The target is a bacterial addiction module toxin: MWEVLESRLCKRQLKRAPKEVVKQYEAWKEVVQASGPRALRLIPGYRDHALKGEWKGARSSYLTKKWRVLYVVEGDRFEVLVLEVNPHDY

The starting binder is a nanobody, numbered sequentially along its chain: EVQLVESGGGLVQPGGSLRLSCAASGRTSSINAMAWYRQAPGKGRELVAGIRNPRNIKYADSVKGRFTISRDNAKNTLYLQMNSLRPEDTAVYYCAASDLKGSGDYIFIEGLIDYWGQGTLVTVSS

Structure prediction before any mutation:
């Protein structure tokens, strides 16, 4: 069973996020917890992909048109660490 | 909780050297990475150098070859040796630490830093 851990930054961002984004985030977490992070790539709406540059080693999924989840996978521990939940266009 | 206290700032002439220190206290065993940031007047705060261990160090392009970051885990102290200083190095220098786990460079993104010092001023001027 996979665990989802949250950074201090993402917790602050979630407190300020629209209710619909929070609902989509909870659904996203349920997918990870039940099926693992690889299942995110099987859901086309998430457009799950690896990040580059300063974010190398992290991945992104869209929750809505503007909002995304940035996360890292610690596969040896069956853990996903959510780094940010923020609007994509800055 | 972790507290960070910087020291070693001051006035120095161009071409000179300065060594900054940062003492960490509190729950220091949780610290994964440490870094130096700087903020010049009117500018945003930028990463100068970050370190997890001697084999995992990142430098800003503007300081490569001139600055050396090091960490003494036994003393819970972070150092920055600054050589060949230039007027554009003038800034308040901040010690930073993160207990966020992971080995990627994302840990040095400013928003993911958990603890900050109050800063020490470095002025490079003739």
């Amino acid at each position: 069973m996979w665990e989802v851990l949250e950074s201090r930054l993402c917790k602050r961002q979630l407190k300020r996020a629209p209710k619909e984004v929070v609902k989509q985030y909870e659904a996203w977490k349920e997918v990870v917890q039940a099926s693992g992070p690889r299942a995110l790539r099987l859901i086309p709406g998430y457009r799950d992909h690896a990040l580059k540059g300063e974010w190398k080693g992290a991945r992104s999924s869209y929750l809505t048109k503007k909002w995304r989840v940035l996360y890292v996978v610690e596969g040896d521990r069956f853990e996903v660490l959510v780094l940010e939940v923020n609007p994509h266009d800055y | 909780e972790v507290q960070l206290v910087e020291s070693g700032g001051g006035l120095v002439q161009p071409g000179g050297s300065l060594r900054l220190s940062c003492a960490a206290s509190g729950r220091t065993s949780s610290i994964n990475a440490m870094a130096w940031y700087r903020q010049a007047p009117g500018k945003g705060r930028e990463l100068v150098a970050g370190i997890r261990n001697p084999r995992n160090i990142k430098y800003a392009d503007s300081v490569k070859g001139r600055f050396t970051i090091s960490r003494d885990n036994a003393k819970n102290t972070l150092y920055l040796q600054m050589n060949s200083l230039r007027p554009e190095d003038t800034a308040v220098y901040y010690c930073a630490a993160s207990d966020l786990k992971g080995s990627g460079d994302y840990i040095f993104i400013e928003g993911l830093i958990d603890y900050w010092g109050q800063g020490t001023l470095v002025t490079v001027s003739s």

All structures and binding outcomes here are computed predictions, not measurements.

## Design 1

Problem: In the binder's CDR3 loop, Ile109 rests against target Glu54 and Trp55. Evaluate the effect of p.Ile109Pro on predicted affinity.

Solution: Predicted affinity decreases sharply, and no reliable complex emerges. Proline restricts the backbone and may bend CDR3 away from this target loop.

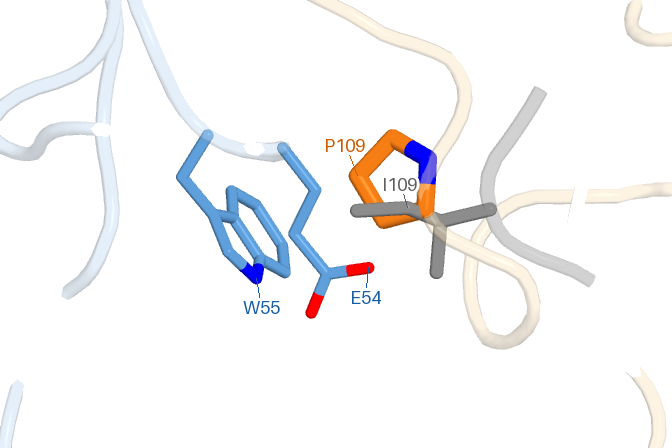
Binder p.Ile109Pro, old side chain gray and new orange, with target Glu54 and Trp55 in blue. Only one of the repeated predictions is pictured each time, with dashes for its possible hydrogen bonds; some don't hold up in repeat predictions, and the text doesn't count them.

## Design 2

Problem: CDR3's Tyr106 contacts target Val72 and Leu83, while Tyr115 grazes target Arg8. Is p.Tyr106Thr/p.Tyr115Phe predicted to be a stronger or weaker binder than the best design so far?

Solution: A much weaker one, with no dependable placement. Threonine may cover the hydrophobic strand residues poorly, though neither substitution is isolated.

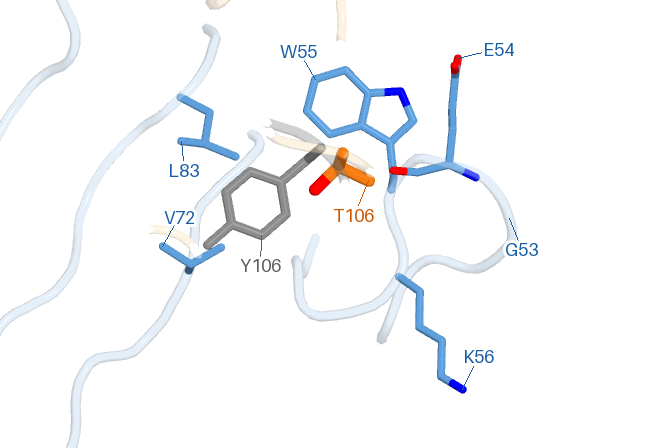
Binder p.Tyr106Thr, overlaid on the earlier pose, with target Val72 and Leu83.

## Design 3

Problem: CDR3's Leu112 nestles against target Leu9, Trp55 and Leu83. Indicate whether p.Leu112Lys raises, lowers or preserves predicted binding.

Solution: It lowers it greatly, leaving the complex uncertain. This greasy patch probably resists burying a charge here.

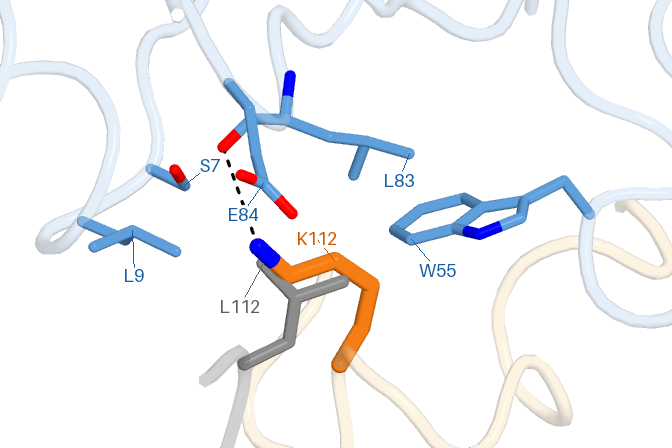
Binder p.Leu112Lys with target Leu9, Trp55 and Leu83.

## Design 4

Problem: CDR3's Gly111 only brushes the target's helical Leu9 and Arg12. Is p.Gly111Lys expected to make binding less effective?

Solution: No, far more effective, and it is carried forward. Lys111 lies against target Leu9, Trp55 and Glu84, forming a salt bridge with the glutamate. Its hydrocarbon stem likely fills empty space while its charged tip finds a partner.

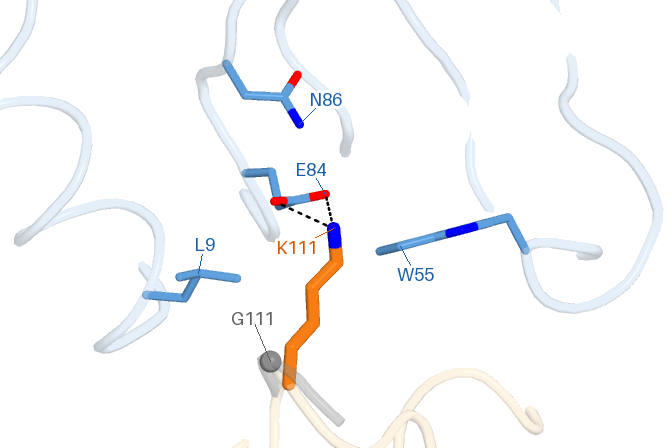
Binder p.Gly111Lys with target Leu9, Trp55 and Glu84.

## Design 5

Problem: CDR3's Gly102 scarcely reaches target Glu74. How does p.Gly102Tyr compare with the best design so far in predicted affinity?

Solution: It falls far short, with no convincing binding arrangement. There may be no room for a ring beside the target's strands.

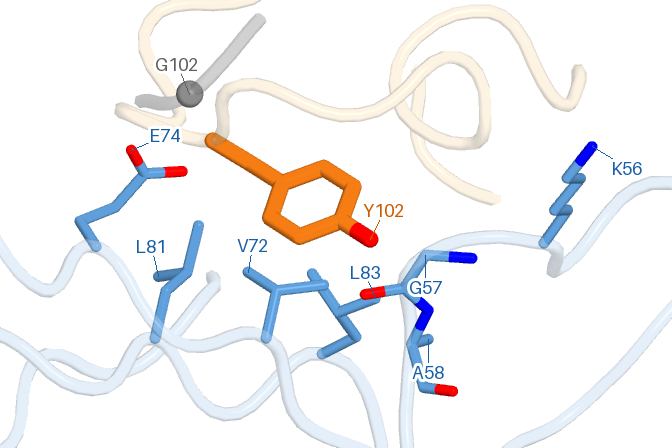
Binder p.Gly102Tyr, overlaid on the earlier pose, with target Val72, Glu74 and Leu81.

## Design 6

Problem: In CDR3, Ile109 contacts target Glu54 and Trp55, and Leu112 contacts target Leu9, Trp55 and Leu83. Briefly: p.Ile109Tyr/p.Leu112Ile and predicted binding?

Solution: The pair impairs it severely. Tyr109 keeps only target Trp55, and Ile112 only target Leu83. Binder Tyr106 gains target Leu81, while binder Leu100 loses Leu83. Side-chain shape seems to matter beyond hydrophobicity, but either substitution could be responsible.

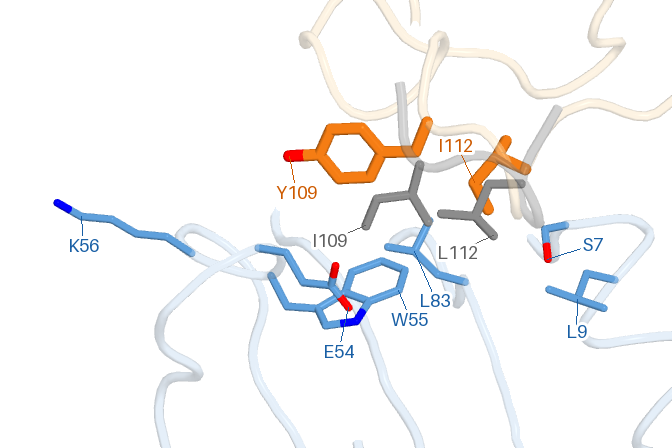
Binder p.Ile109Tyr/p.Leu112Ile with target Leu9, Glu54, Trp55 and Leu83.

## Design 7

Problem: CDR3's Tyr106 contacts target Val72 and Leu83 and now hydrogen-bonds to Glu74. Binder Tyr115 hydrogen-bonds to target Arg8. Evaluate the effect of p.Tyr106Lys/p.Tyr115Phe on predicted affinity.

Solution: There is no discernible effect, although the binder shifts. Lys106 runs along target Val72, Val73 and Glu74, making hydrogen bonds that involve backbone atoms, and Phe115 leans on Arg8. Binder Leu100 trades target Ser7 and Leu83 for Leu5, and binder Ile109 loses target Trp55. Gains and losses plausibly cancel, and the pair is not kept.

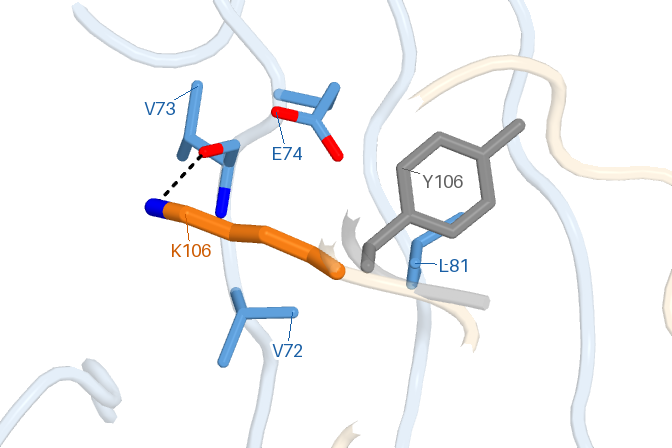
Binder p.Tyr106Lys, with the old binder overlaid on the new pose, beside target Val72, Val73 and Glu74.

## Design 8

Problem: In CDR3, Ser103 has no stable target contact, and Ile109 meets target Glu54 and Trp55. Is p.Ser103Asn/p.Ile109Lys predicted to bind more strongly or more weakly than the best design so far?

Solution: More weakly. Lys109 keeps both contacts and adds a salt bridge to Glu54, while Asn103 grazes target Glu74. These contacts do not explain the decline.

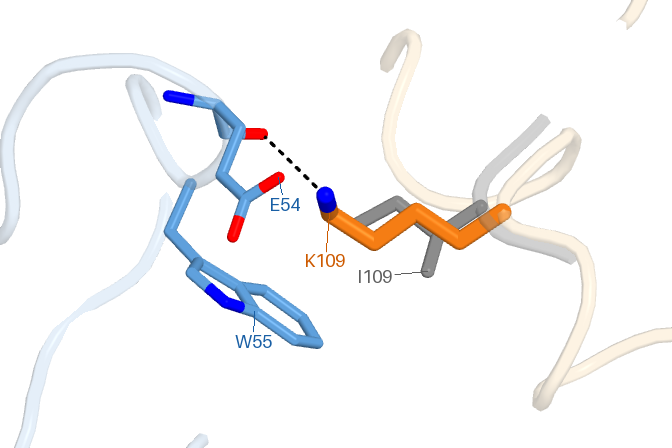
Binder p.Ile109Lys with target Glu54 and Trp55.

## Design 9

Problem: In CDR3, Leu100 covers target Ser7, Leu81 and Leu83, and Ile109 meets target Glu54 and Trp55. Indicate whether p.Leu100Glu/p.Ile109Leu raises, lowers or preserves modelled binding.

Solution: It lowers it drastically, and the binder cannot be reliably placed. A carboxylate against two leucines is the likelier cause, though Leu109 may contribute.

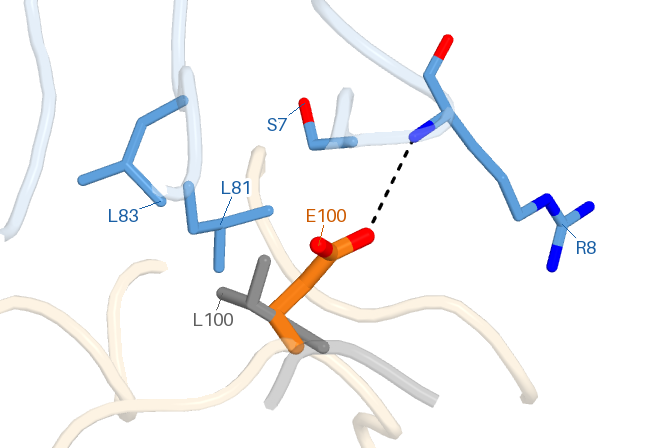
Binder p.Leu100Glu with target Ser7, Leu81 and Leu83.

## Design 10

Problem: CDR1's Ala33 makes no lasting target contact. CDR3's Tyr106 touches target Val72 and Leu83 and hydrogen-bonds to Glu74. Does p.Ala33Val/p.Tyr106Phe make predicted binding less effective?

Solution: Yes, less effective. Phe106 retains the packing but lacks the hydroxyl for the hydrogen bond, and binder Leu100 loses target Ser7. These losses may matter, as may an indirect effect of Val33, which still has no steady contact.

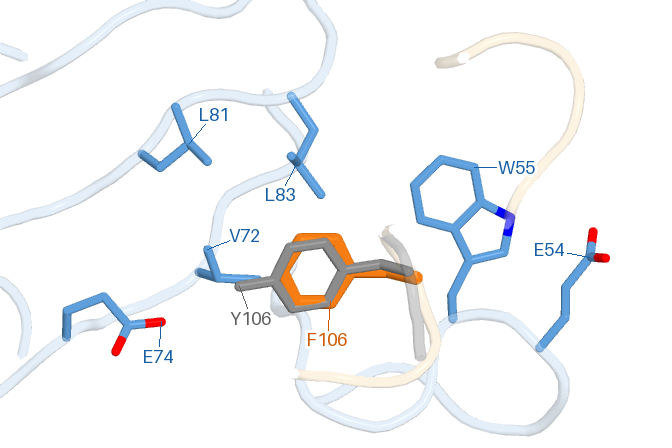
Binder p.Tyr106Phe with target Val72, Glu74 and Leu83.

## Design 11

Problem: CDR3's Lys101 lightly touches target Leu5 and Leu81. How does p.Lys101Arg compare with the best design so far in computed affinity?

Solution: It matches it closely and is not kept. Arg101 rests on Leu5 and forms a salt bridge with target Glu79, but repulsion from nearby target Arg77 may offset this.

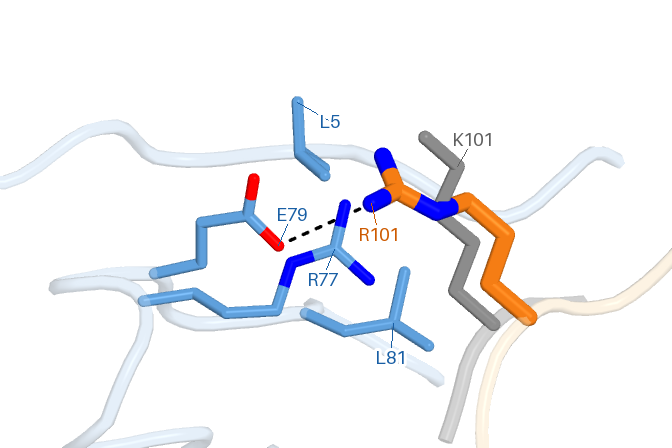
Binder p.Lys101Arg with target Leu5, Arg77 and Glu79.

## Design 12

Problem: CDR3's Tyr106 engages target Val72, Glu74 and Leu83, and Tyr115 hydrogen-bonds to target Arg8. Briefly: p.Tyr106Val/p.Tyr115Asp and predicted binding?

Solution: The pair improves it and is carried forward. Val106 contacts target Trp55 and Leu83, and Asp115 forms a salt bridge with Arg8. The backbones of binder Lys101 and Ser103 hydrogen-bond to target Arg77 and Glu74, respectively. Lys101 also gains target Leu5, while binder Leu100 loses Leu83. Charge pairing and a resettled loop may both help.

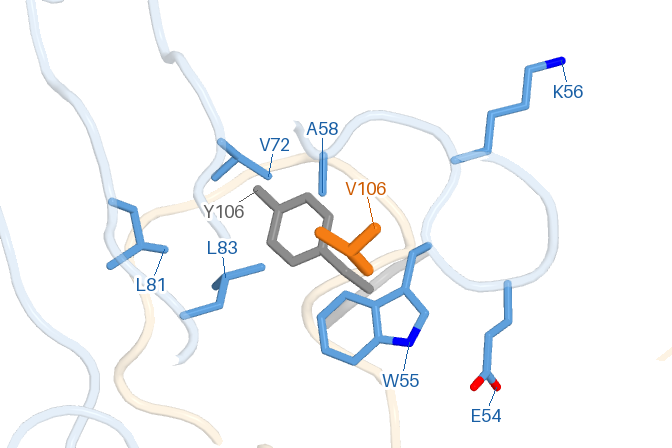
Binder p.Tyr106Val with target Trp55, Val72 and Leu83.

## Design 13

Problem: In CDR3, Gly102 skims target Glu74 and Leu81, and Asp115 pairs with target Arg8. Evaluate the effect of p.Gly102Ala/p.Asp115Gln on predicted affinity.

Solution: There is no discernible effect, and neither is kept. Ala102 skims target Val72, Glu74 and Leu81, Gln115 merely brushes Arg8, and binder Lys101 loses target Leu5. The salt bridge at 115 appears dispensable, unless alanine compensates.

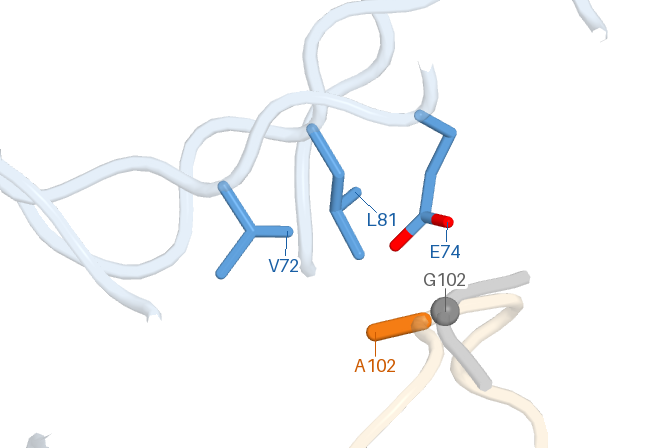
Binder p.Gly102Ala with target Val72, Glu74 and Leu81.

## Design 14

Problem: CDR3's Asp114 forms salt bridges with target Arg8 and Arg12, and its neighbour Asp115 with Arg8. Is p.Asp114Thr/p.Asp115Ser predicted to be a stronger or weaker binder than the best design so far?

Solution: A far weaker one, without a trustworthy complex. Removing both acids probably deprives the helix's arginines of their charge partners.

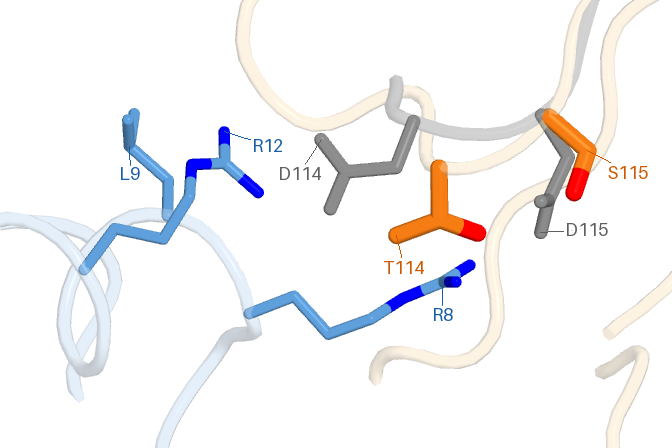
Binder p.Asp114Thr/p.Asp115Ser, overlaid on the earlier pose, with target Arg8 and Arg12.

## Design 15

Problem: CDR3's Val106 and Ile109 both touch target Trp55, and Val106 also reaches target Leu83. Indicate whether p.Val106Trp/p.Ile109Pro raises, lowers or preserves predicted binding.

Solution: It lowers it steeply, and no clear arrangement emerges. Pro109 is damaging alone in design 1, so it could account for this regardless of the tryptophan.

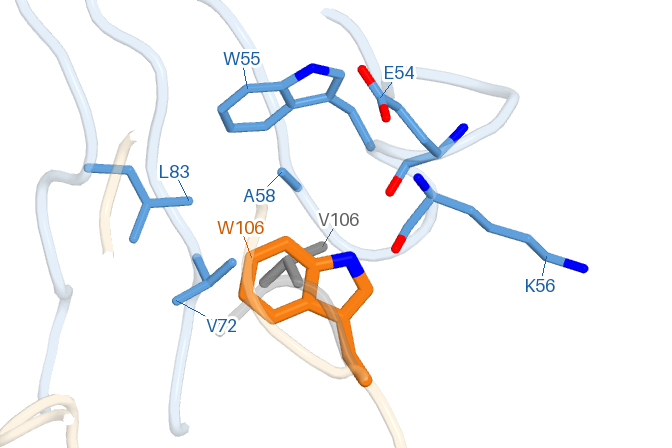
Binder p.Val106Trp, overlaid on the earlier pose, with target Trp55, Val72 and Leu83.

## Design 16

Problem: CDR3's Lys101 contacts target Leu5, and its backbone hydrogen-bonds to target Arg77. Binder Val106 touches target Trp55 and Leu83. Does p.Lys101Arg/p.Val106Trp make modelled binding less effective?

Solution: No, more effective, and both are carried forward. Trp106 spans target Trp55, Val72 and Leu83. Arg101 gives up lysine's contacts and sits near the like-charged Arg77, and binder Ser103 loses its bond to target Glu74. Broader hydrophobic coverage is a plausible reason, but neither substitution is tested alone in this background.

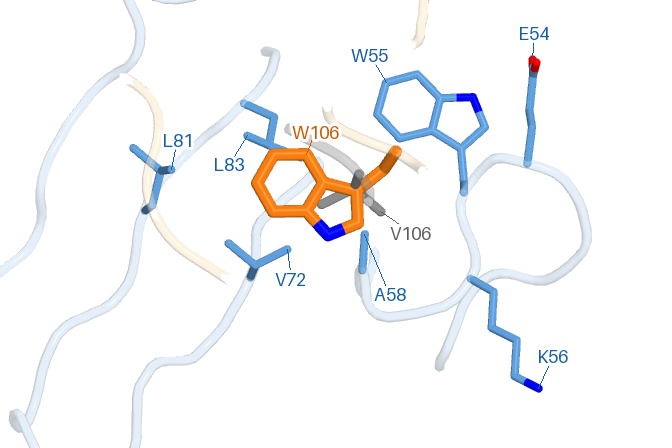
Binder p.Val106Trp with target Trp55, Val72 and Leu83.

## Design 17

Problem: CDR3's Asp105 makes only glancing contact with target Glu54. How does p.Asp105Pro compare with the best design so far in predicted affinity?

Solution: It falls far short, with the binder's placement unresolved. So slight a contact cannot readily explain this, and proline probably distorts the loop.

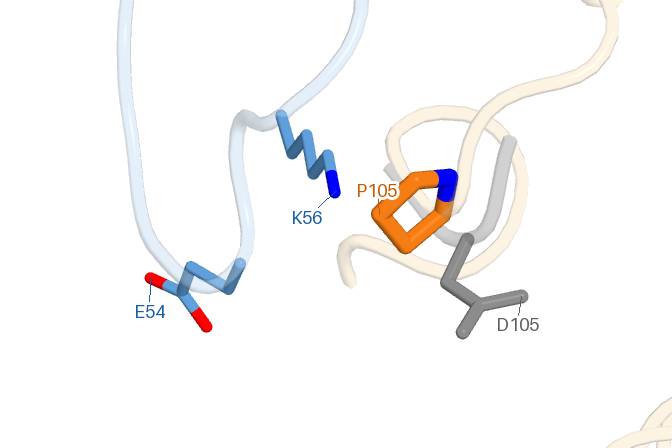
Binder p.Asp105Pro, overlaid on the earlier pose, with target Glu54 and Lys56.

## Design 18

Problem: In CDR3, Leu112 lies against target Trp55, and Asp114 pairs with target Arg8 and Arg12. Briefly: p.Leu112Arg/p.Asp114Gly and predicted binding?

Solution: The pair impairs it heavily, yielding no reliable complex. A charge in the hydrophobic patch and the lost salt bridges could each be responsible.

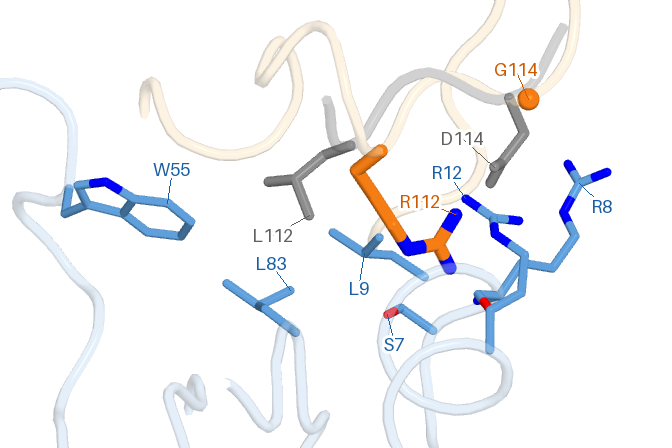
Binder p.Leu112Arg/p.Asp114Gly, overlaid on the earlier pose, with target Arg8, Arg12 and Trp55.

## What the predictions favor

Design 16 is the best overall and is predicted to bind far better than the start. It carries p.Lys101Arg/p.Tyr106Trp/p.Gly111Lys/p.Tyr115Asp: EVQLVESGGGLVQPGGSLRLSCAASGRTSSINAMAWYRQAPGKGRELVAGIRNPRNIKYADSVKGRFTISRDNAKNTLYLQMNSLRPEDTAVYYCAASDLRGSGDWIFIEKLIDDWGQGTLVTVSS

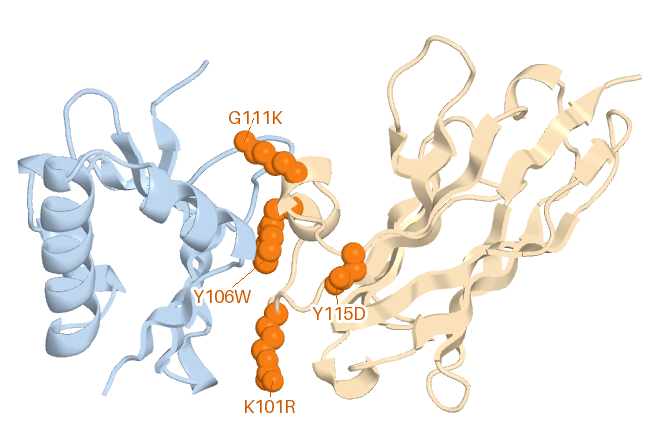
The final complex, target pale blue and binder pale orange, with side chains that differ from the start as orange spheres.

The predictions favor a CDR3 that covers the target's hydrophobic patch around Trp55, Val72, Leu81 and Leu83, using binder Leu100, Trp106, Ile109 and Leu112. Position 106 accepts several side chains depending on context, with no simple rule of size. Around the patch, they favor complementary charges. Binder Lys111, facing target Glu84, gives the clearest single gain, and binder Asp114 pairs with target Arg8 and Arg12. Binder positions 101 and 115 appear more forgiving.

They disfavor proline at 105 or 109, a bulky ring at 102 and a positive charge at 112. Paired substitutions also suggest avoiding an acid at 100, replacement of Ile109 and loss of the acid at 114.